# Fitting a minibinder to a Shinella LuxR family protein

An exposed helical surface poses an awkward chemical problem: a binder must shield its nonpolar side chains from water while leaving nearby charges and backbone carbonyls with polar partners. Here that surface belonged to a regulatory LuxR family protein from Shinella, possibly a single domain of it, and the binder was a 78-residue miniprotein. All structures were predictions, and every statement about binding was computed from their interfaces rather than measured.

Target sequence: MAAAQVSNGLLSTLSRRQHEILMELVKGHSAKTIAEHLGIHPRTVEAHIYRIYRKTGTHGIVQLMEVFFAQL

Starting binder: PLTEQDRRIGKALLRTFARKVKRTGDPGLVVAIMVEYFSEDNLRRFLEYLREAKRRGEGNPADVELIISIVEAALAAA

Modelled complex:
């Protein structure tokens, strides 16, 4: 529906790196595990997670999963 | 063992996926989403939540049974 496509536009503002981190978050991986998998510092992962929450309008993993899976 | 966060996530996922099946008419799509995006451990934790919800009579019974069957199918496919 048109409303869902507009909401997908908000999720499409994530960077490539942020999409990769989102996929790890959905699988339940911690920032430390994500950092190991992606070969970057955990503090960099935490900064991306913060921006993902801001860009998606969520403030925790529960809301993030709801928004993500509702739009698939 | 289920944490409080596991139960919060389980409740949100039950609502979200039950709604998606109703809107799309396609439970196989939801099986595929679960196989792609959830670890086996996360699926088993979600299943434990759903079975607990069934025992306690929590949520819409038809939705709980539907999502149990979908999670079981996803685990069999993993």
């Amino acid at each position: 529906m048109a409303a869902a496509q507009v909401s997908n536009g908000l999720l499409s503002t994530l960077s490539r790196r942020q999409h990769e981190i989102l996929m790890e978050l959905v699988k339940g991986h911690s920032a430390k595990t994500i950092a190991e998998h992606l070969g970057i510092h955990p503090r960099t992962v935490e900064a991306h997670i913060y921006r993902i929450y801001r860009k998606t309008g969520t403030h925790g993993i529960v809301q993030l999963m709801e928004v993500f899976f509702a739009q698939l | 063992p289920l944490t409080e966060q596991d139960r919060r996530i389980g409740k949100a996922l039950l609502r979200t996926f039950a709604r998606k099946v109703k809107r799309t008419g396609d439970p196989g799509l939801v099986v595929a989403i679960m196989v792609e995006y959830f670890s086996e451990d996360n699926l088993r934790r979600f299943l434990e939540y759903l079975r607990e919800a069934k025992r306690r009579g929590e949520g819409n019974p038809a939705d709980v049974e539907l999502i149990i069957s979908i999670v079981e199918a996803a685990l069999a496919a993993a």

In the starting model, binder helices 1 and 2 gathered around target Phe69, with a salt bridge to target Glu66 and hydrogen bonds to the target backbone nearby. Each step made substitutions in the incumbent, the best binder so far, and was compared with it.

## Helices 1 and 2

Step 1 combined p.Thr16Tyr and p.Ile33Tyr, and predicted binding was greatly reduced. Binder Thr16, in helix 1, had rested on target Phe69 and Ala70, and binder Ile33, in helix 2, on target Phe69 and Leu72. The variant could not be docked with confidence. Two added rings may have overcrowded the area, though neither could be blamed individually.

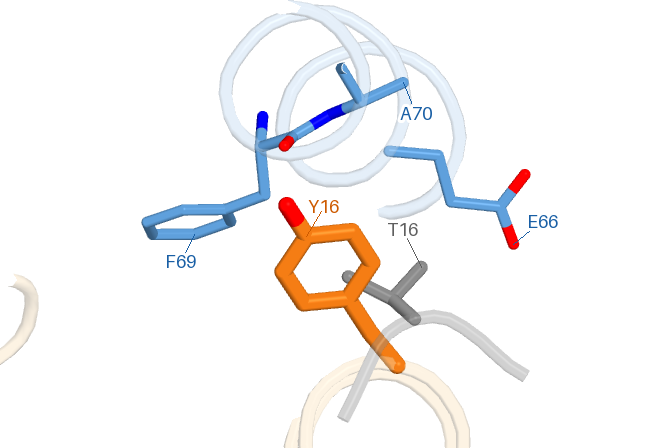
Close-up of p.Thr16Tyr with target Glu66, Phe69 and Ala70, showing the old side chain in gray, the new one in orange and target residues in blue. Each close-up shows one of several predicted models, with close polar atoms joined by dashes; the text follows the consensus of the predictions, so the two can differ.

With p.Leu14Ala in step 2, predicted binding was essentially unchanged. Neither side chain at this helix 1 position touched the target consistently, so shortening it removed nothing from the interface. The starting binder remained the incumbent.

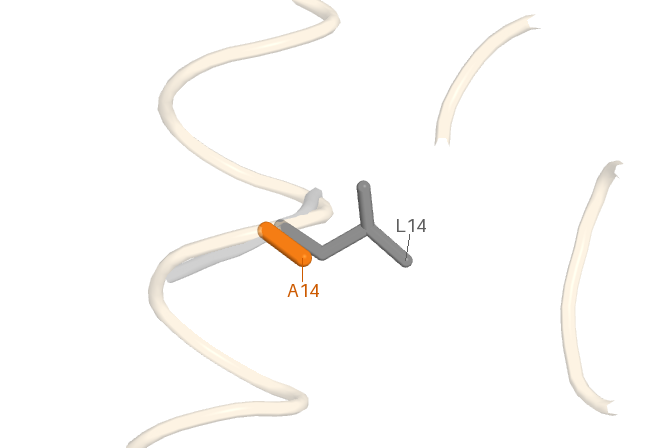
The site of p.Leu14Ala, with no target residue close enough to draw.

Step 3, p.Tyr37Met, was predicted to weaken binding. From helix 2, binder Tyr37 had spanned target Met23, Phe68, Phe69 and Leu72. Methionine no longer reached Leu72, and binder Lys20 lost its hydrogen bond to the target Phe69 backbone. Although helix 1 picked up some packing, a broad ring probably covered this nonpolar patch better than a thin chain.

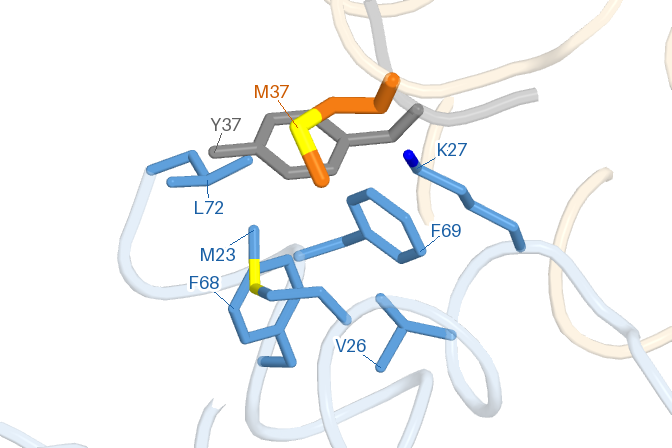
The p.Tyr37Met substitution beside target Met23, Val26, Lys27, Phe68, Phe69 and Leu72.

In step 4, p.Thr16Val and p.Glu36Gln together improved predicted binding, and both entered the incumbent. Binder Val16 kept threonine's contacts with target Phe69 and Ala70 and added packing against target Glu66. Valine has threonine's shape with a methyl replacing the hydroxyl, which plausibly made it cheaper to bury. Position 36 made no steady contact either way, but this step could not separate the two effects.

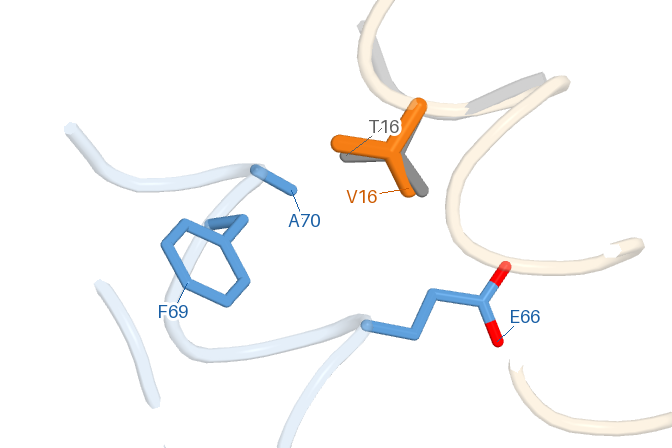
A view of p.Thr16Val against target Glu66, Phe69 and Ala70.

The p.Phe17Met substitution of step 5 was predicted to destabilize the complex severely. Methionine at this helix 1 position still met target Phe69, while binder Val16 lost target Ala70. So small a change in contacts hardly explained the result; the rigid aromatic ring may have supplied a fit that methionine could not.

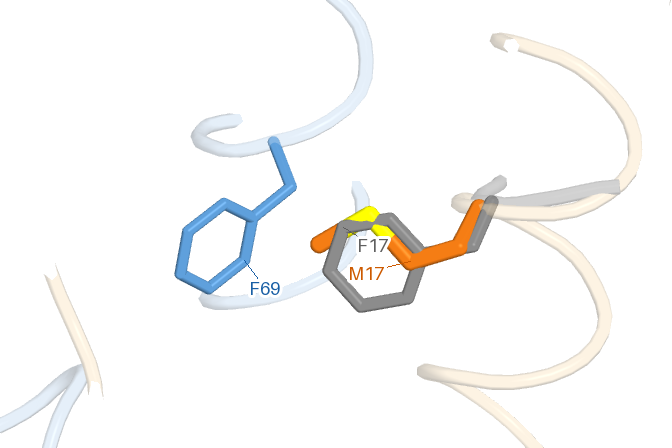
The p.Phe17Met substitution next to target Phe69.

Step 6 paired p.Ile9Tyr with p.Tyr37His and sharply reduced predicted binding. Binder Ile9, in helix 1, had packed on target Met65; tyrosine also reached target Val26, Lys27 and Gly28, forming backbone hydrogen bonds to the first two. However, binder His37 kept only target Phe68 and Leu72, giving up Met23, Val26 and Phe69, and the binder shifted position. The new hydrogen bonds apparently did not compensate for the disturbed packing.

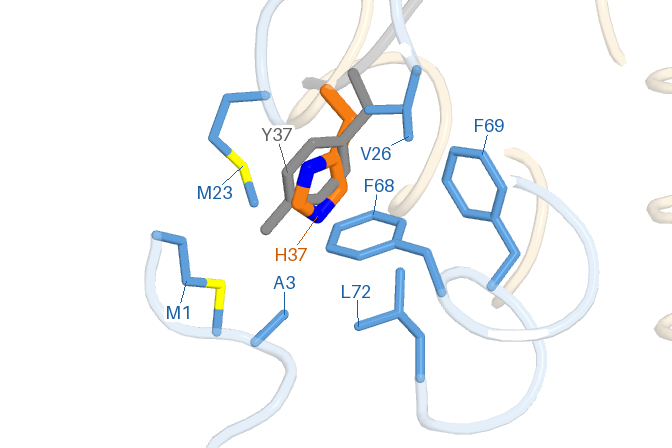
The p.Tyr37His substitution among target residues including Met23, Val26, Phe68, Phe69 and Leu72.

Step 7 introduced p.Arg15His and p.Tyr37Val, which were predicted to weaken binding greatly. Binder Arg15, in helix 1, had formed the salt bridge with target Glu66, whereas the shorter, mostly neutral histidine found no stable partner. Binder Val37 retained only target Phe69. Either the lost charge pair or the uncovered patch could have been responsible.

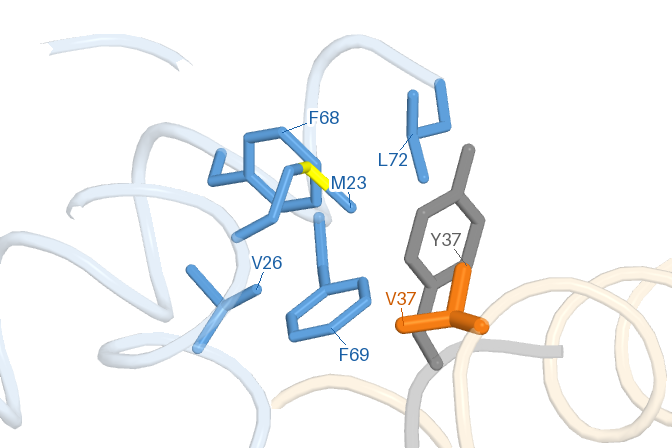
The p.Tyr37Val substitution facing target Met23, Val26, Phe68, Phe69 and Leu72.

## The loop after helix 2 and the flanking contacts

In step 8, p.Phe38Met was predicted to stabilize the complex, and it was carried forward. This loop position packed on target Phe69 both before and after, so the contacts did not explain the gain. Flexible methionine perhaps settled more easily among the other binder side chains surrounding that ring.

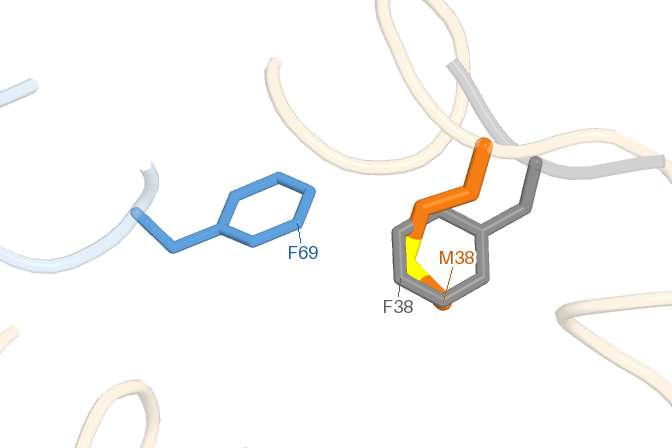
Close-up of p.Phe38Met with target Phe69.

Predicted binding was reduced by p.Arg8Phe in step 9. Both side chains at this helix 1 position lay against target Val62, leaving the cause unclear. Arginine can pack with its aliphatic stem while its charged tip stays in water, which may have suited the edge of the interface.

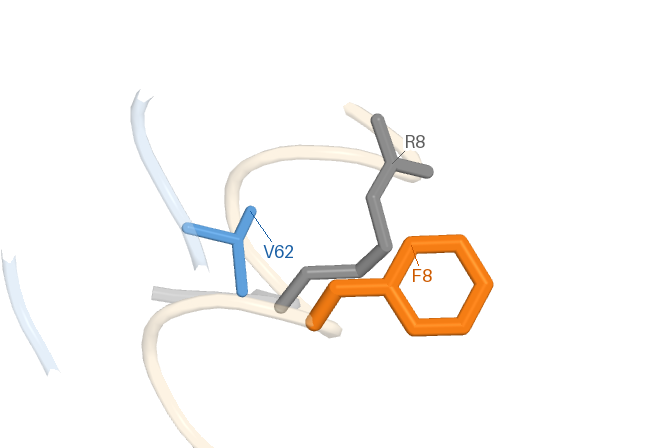
The p.Arg8Phe substitution alongside target Val62.

Step 10 brought together p.Lys20Ser, p.Ile33Leu and p.Gln36Asn, and predicted binding fell steeply. Binder Lys20, in helix 1, had hydrogen-bonded to the backbone of target Phe69, Ala70 and Leu72. Carbonyls at a helix end lack their usual partners and welcome an ammonium group, and serine was probably too short to substitute. Binder Ile33 had packed on target Phe69 and Leu72, while Gln36 only grazed the target. No reliable binding arrangement emerged, so the effects could not be apportioned.

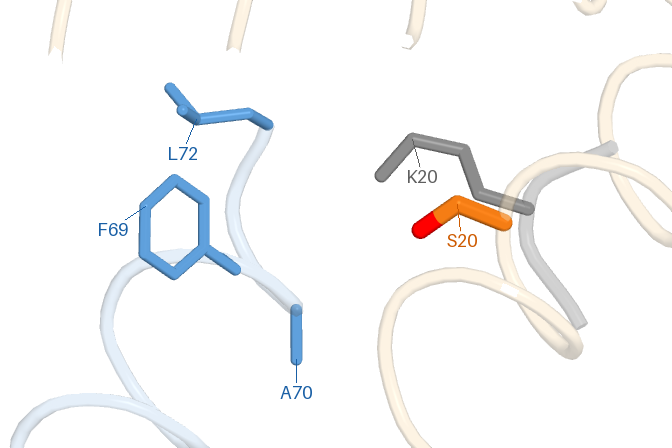
The p.Lys20Ser substitution near target Phe69, Ala70 and Leu72.

The pair in step 11, p.Tyr37Lys and p.Asn42Gln, was predicted to destabilize the complex strongly. Binder Lys37 lost target Met23 and brought a charge to a nonpolar patch. In helix 3, binder Asn42 had hydrogen-bonded to the backbone of target Val26 and Lys27; glutamine kept the Val26 bond and leaned on target Lys27 and Gly28. Binder Phe17 also lost target Phe69, suggesting that the central packing had loosened.

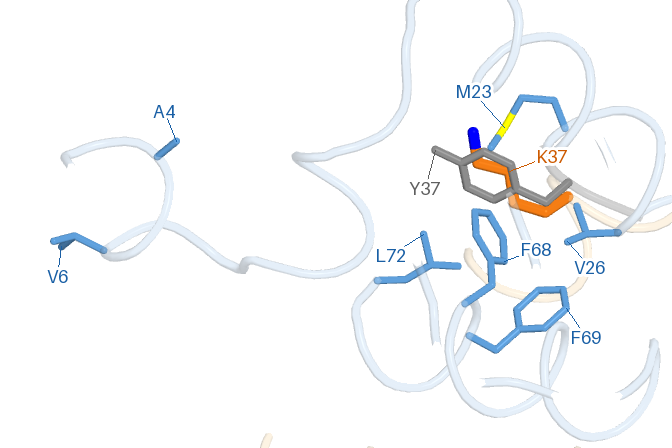
The p.Tyr37Lys substitution with target residues including Met23, Val26, Phe68, Phe69 and Leu72.

## Helix 3 and the outer surface

Step 12 made three substitutions, p.Asn42Phe, p.Val71Ser and p.Ala78Met, which were predicted to strengthen binding and all joined the incumbent. Binder Phe42 exchanged asparagine's hydrogen bonds for packing on target Lys27, Gly28 and Met65, and binder Ser39 gained a backbone-to-backbone hydrogen bond with target Lys27. Glycine leaves room for a flat ring to approach the main chain. Binder positions 71 and 78 had no steady target contact, making Phe42 the likeliest contributor, although it was not tested alone.

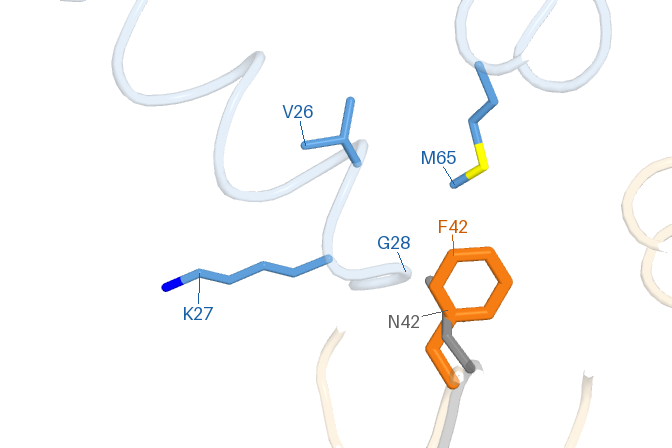
The p.Asn42Phe substitution against target Val26, Lys27, Gly28 and Met65.

In step 13, p.Ile33Leu with p.Phe42Trp reduced predicted binding. Binder Leu33 kept target Leu72 but lost Phe69, and binder Trp42 touched only target Lys27. The backbone hydrogen bond from binder Ser39 also disappeared. Leucine's different branching, tryptophan's bulk or both may have spoiled the fit.

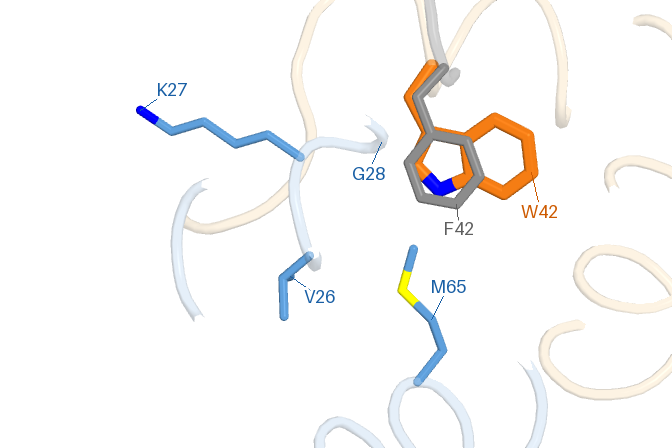
A view of p.Phe42Trp with target Val26, Lys27, Gly28 and Met65.

Step 14 combined p.Gly28Asp, p.Ala32Ser and p.Glu58Leu and left predicted binding about the same. The first two lay in binder helix 2 and the third in a loop. None engaged the target steadily before or after, consistent with their tolerance, and none was kept.

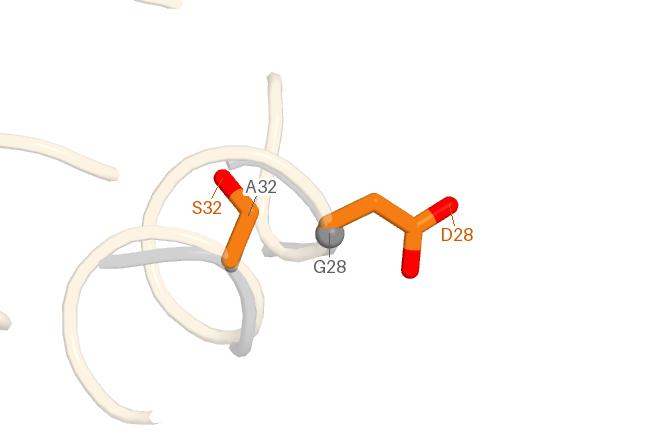
The sites of p.Gly28Asp and p.Ala32Ser, with no target residue near enough to show.

Step 15, p.Val16Leu, was predicted to destabilize the complex. Leucine still touched target Glu66 and Ala70 but lost Phe69. Binder Met38 also lost that ring, and binder Lys20 lost its bond to the target Ala70 backbone. Position 16 seemed to need compactness as well as nonpolar character.

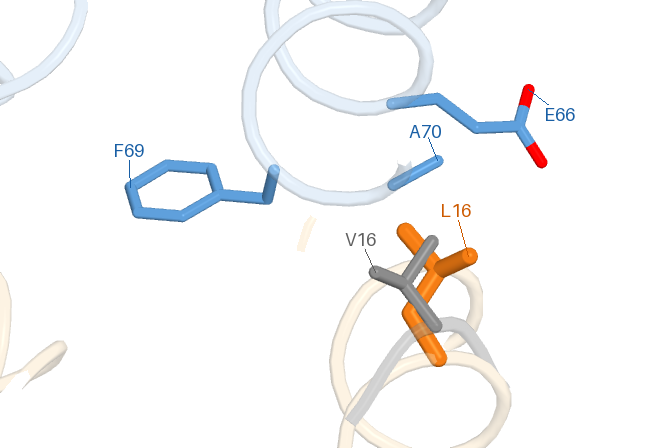
The p.Val16Leu substitution beside target Glu66, Phe69 and Ala70.

## The rim around target Phe69

With p.Met38Tyr in step 16, predicted binding was greatly reduced. Tyrosine still packed on target Phe69, and binder Leu13 gained target Met65, but binder Ser39 stopped packing on target Lys27. The contacts only partly accounted for the drop. Since methionine had also outperformed phenylalanine, a rigid ring probably fitted poorly here, and the hydroxyl may have added to the cost.

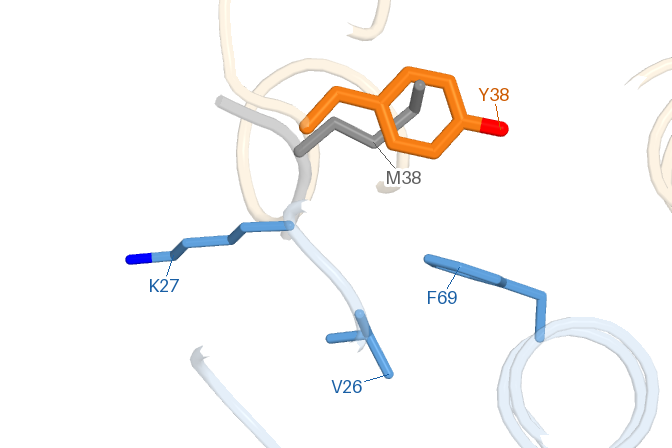
The p.Met38Tyr substitution near target Val26, Lys27 and Phe69.

Step 17 joined p.Arg8Val to p.Lys20Tyr and was predicted to weaken binding severely. Binder Val8 maintained the contact with target Val62, but binder Tyr20 merely brushed target Leu72 and made none of lysine's backbone hydrogen bonds. That loss was the more obvious cause, though position 8 may have contributed, given step 9.

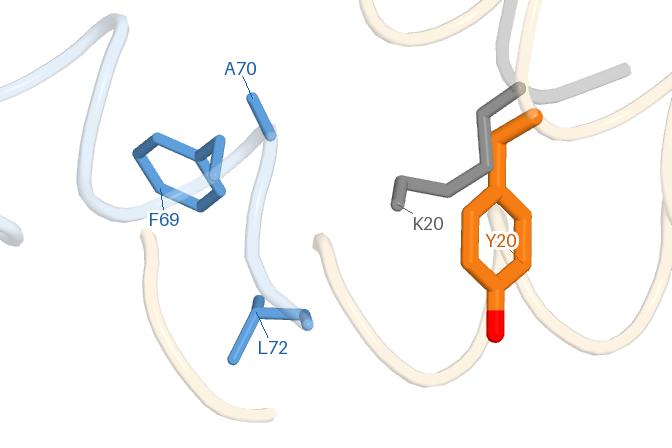
Close-up of p.Lys20Tyr with target Phe69, Ala70 and Leu72.

In step 18, p.Gln5Trp and p.Met38Tyr together reduced predicted binding. Binder position 5, in helix 1, left target Ile61 to pack on target His29 and Ser30 and hydrogen-bond to the target Gly28 backbone. Binder Tyr38 moved from target Phe69 to Val26 and Lys27, bonding to the Val26 backbone. The loss was smaller than with Tyr38 alone, so tryptophan appeared to offset some of it through rearranged contacts.

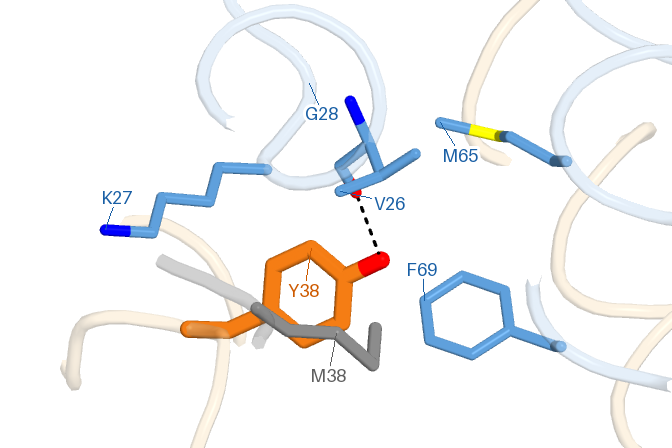
The p.Met38Tyr substitution with target Val26, Lys27, Gly28, Met65 and Phe69.

Step 19, p.Pro1Ser with p.Gln36Glu, produced no appreciable change in predicted binding and was not retained. Neither binder position made a lasting target contact. That glutamate could return at little apparent cost suggested that Val16 had driven the gain in step 4.

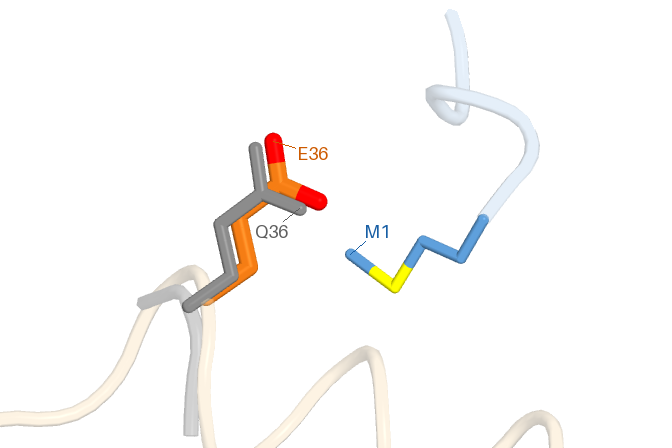
The p.Gln36Glu substitution with target Met1.

## What this site asks of a binder

The best design was the incumbent from step 12, carrying p.Thr16Val, p.Glu36Gln, p.Phe38Met, p.Asn42Phe, p.Val71Ser and p.Ala78Met. Its interface was modelled with confidence, and its predicted binding was greatly improved over the start.

Final binder: PLTEQDRRIGKALLRVFARKVKRTGDPGLVVAIMVQYMSEDFLRRFLEYLREAKRRGEGNPADVELIISISEAALAAM

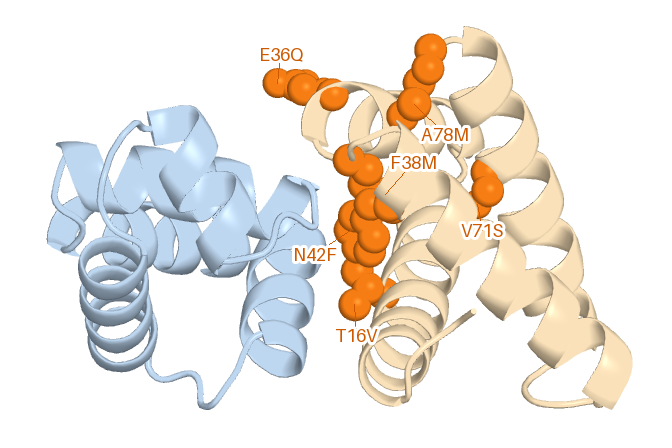
The whole final complex, with the target in pale blue, the binder in pale orange and side chains that differ from the start as orange spheres.

The predictions favored a closely fitted, largely nonpolar enclosure for target Phe69, built from binder Leu13, Val16, Phe17, Ile33, Tyr37 and Met38. Within it, they preferred a compact nonpolar side chain at 16, an aromatic ring at 17, flexible methionine at 38, and tyrosine at 37 to cover target Met23, Phe68 and Leu72 as well. Isoleucine at 33 and phenylalanine at 42, the latter lying on target Lys27, Gly28 and Met65, were also favored, although their evidence came from combined substitutions.

Around this core, the predictions favored long basic side chains on the binder: Arg8 over target Val62 and, again from combined substitutions, Arg15 paired with target Glu66 and Lys20 bonded to the backbone at the target's helix end. Changes away from the interface mostly mattered little. The choices to avoid, by these predictions, were extra bulk at 16, a ring at 38, replacing the aromatic side chains at 17 and 37, and giving up those basic residues.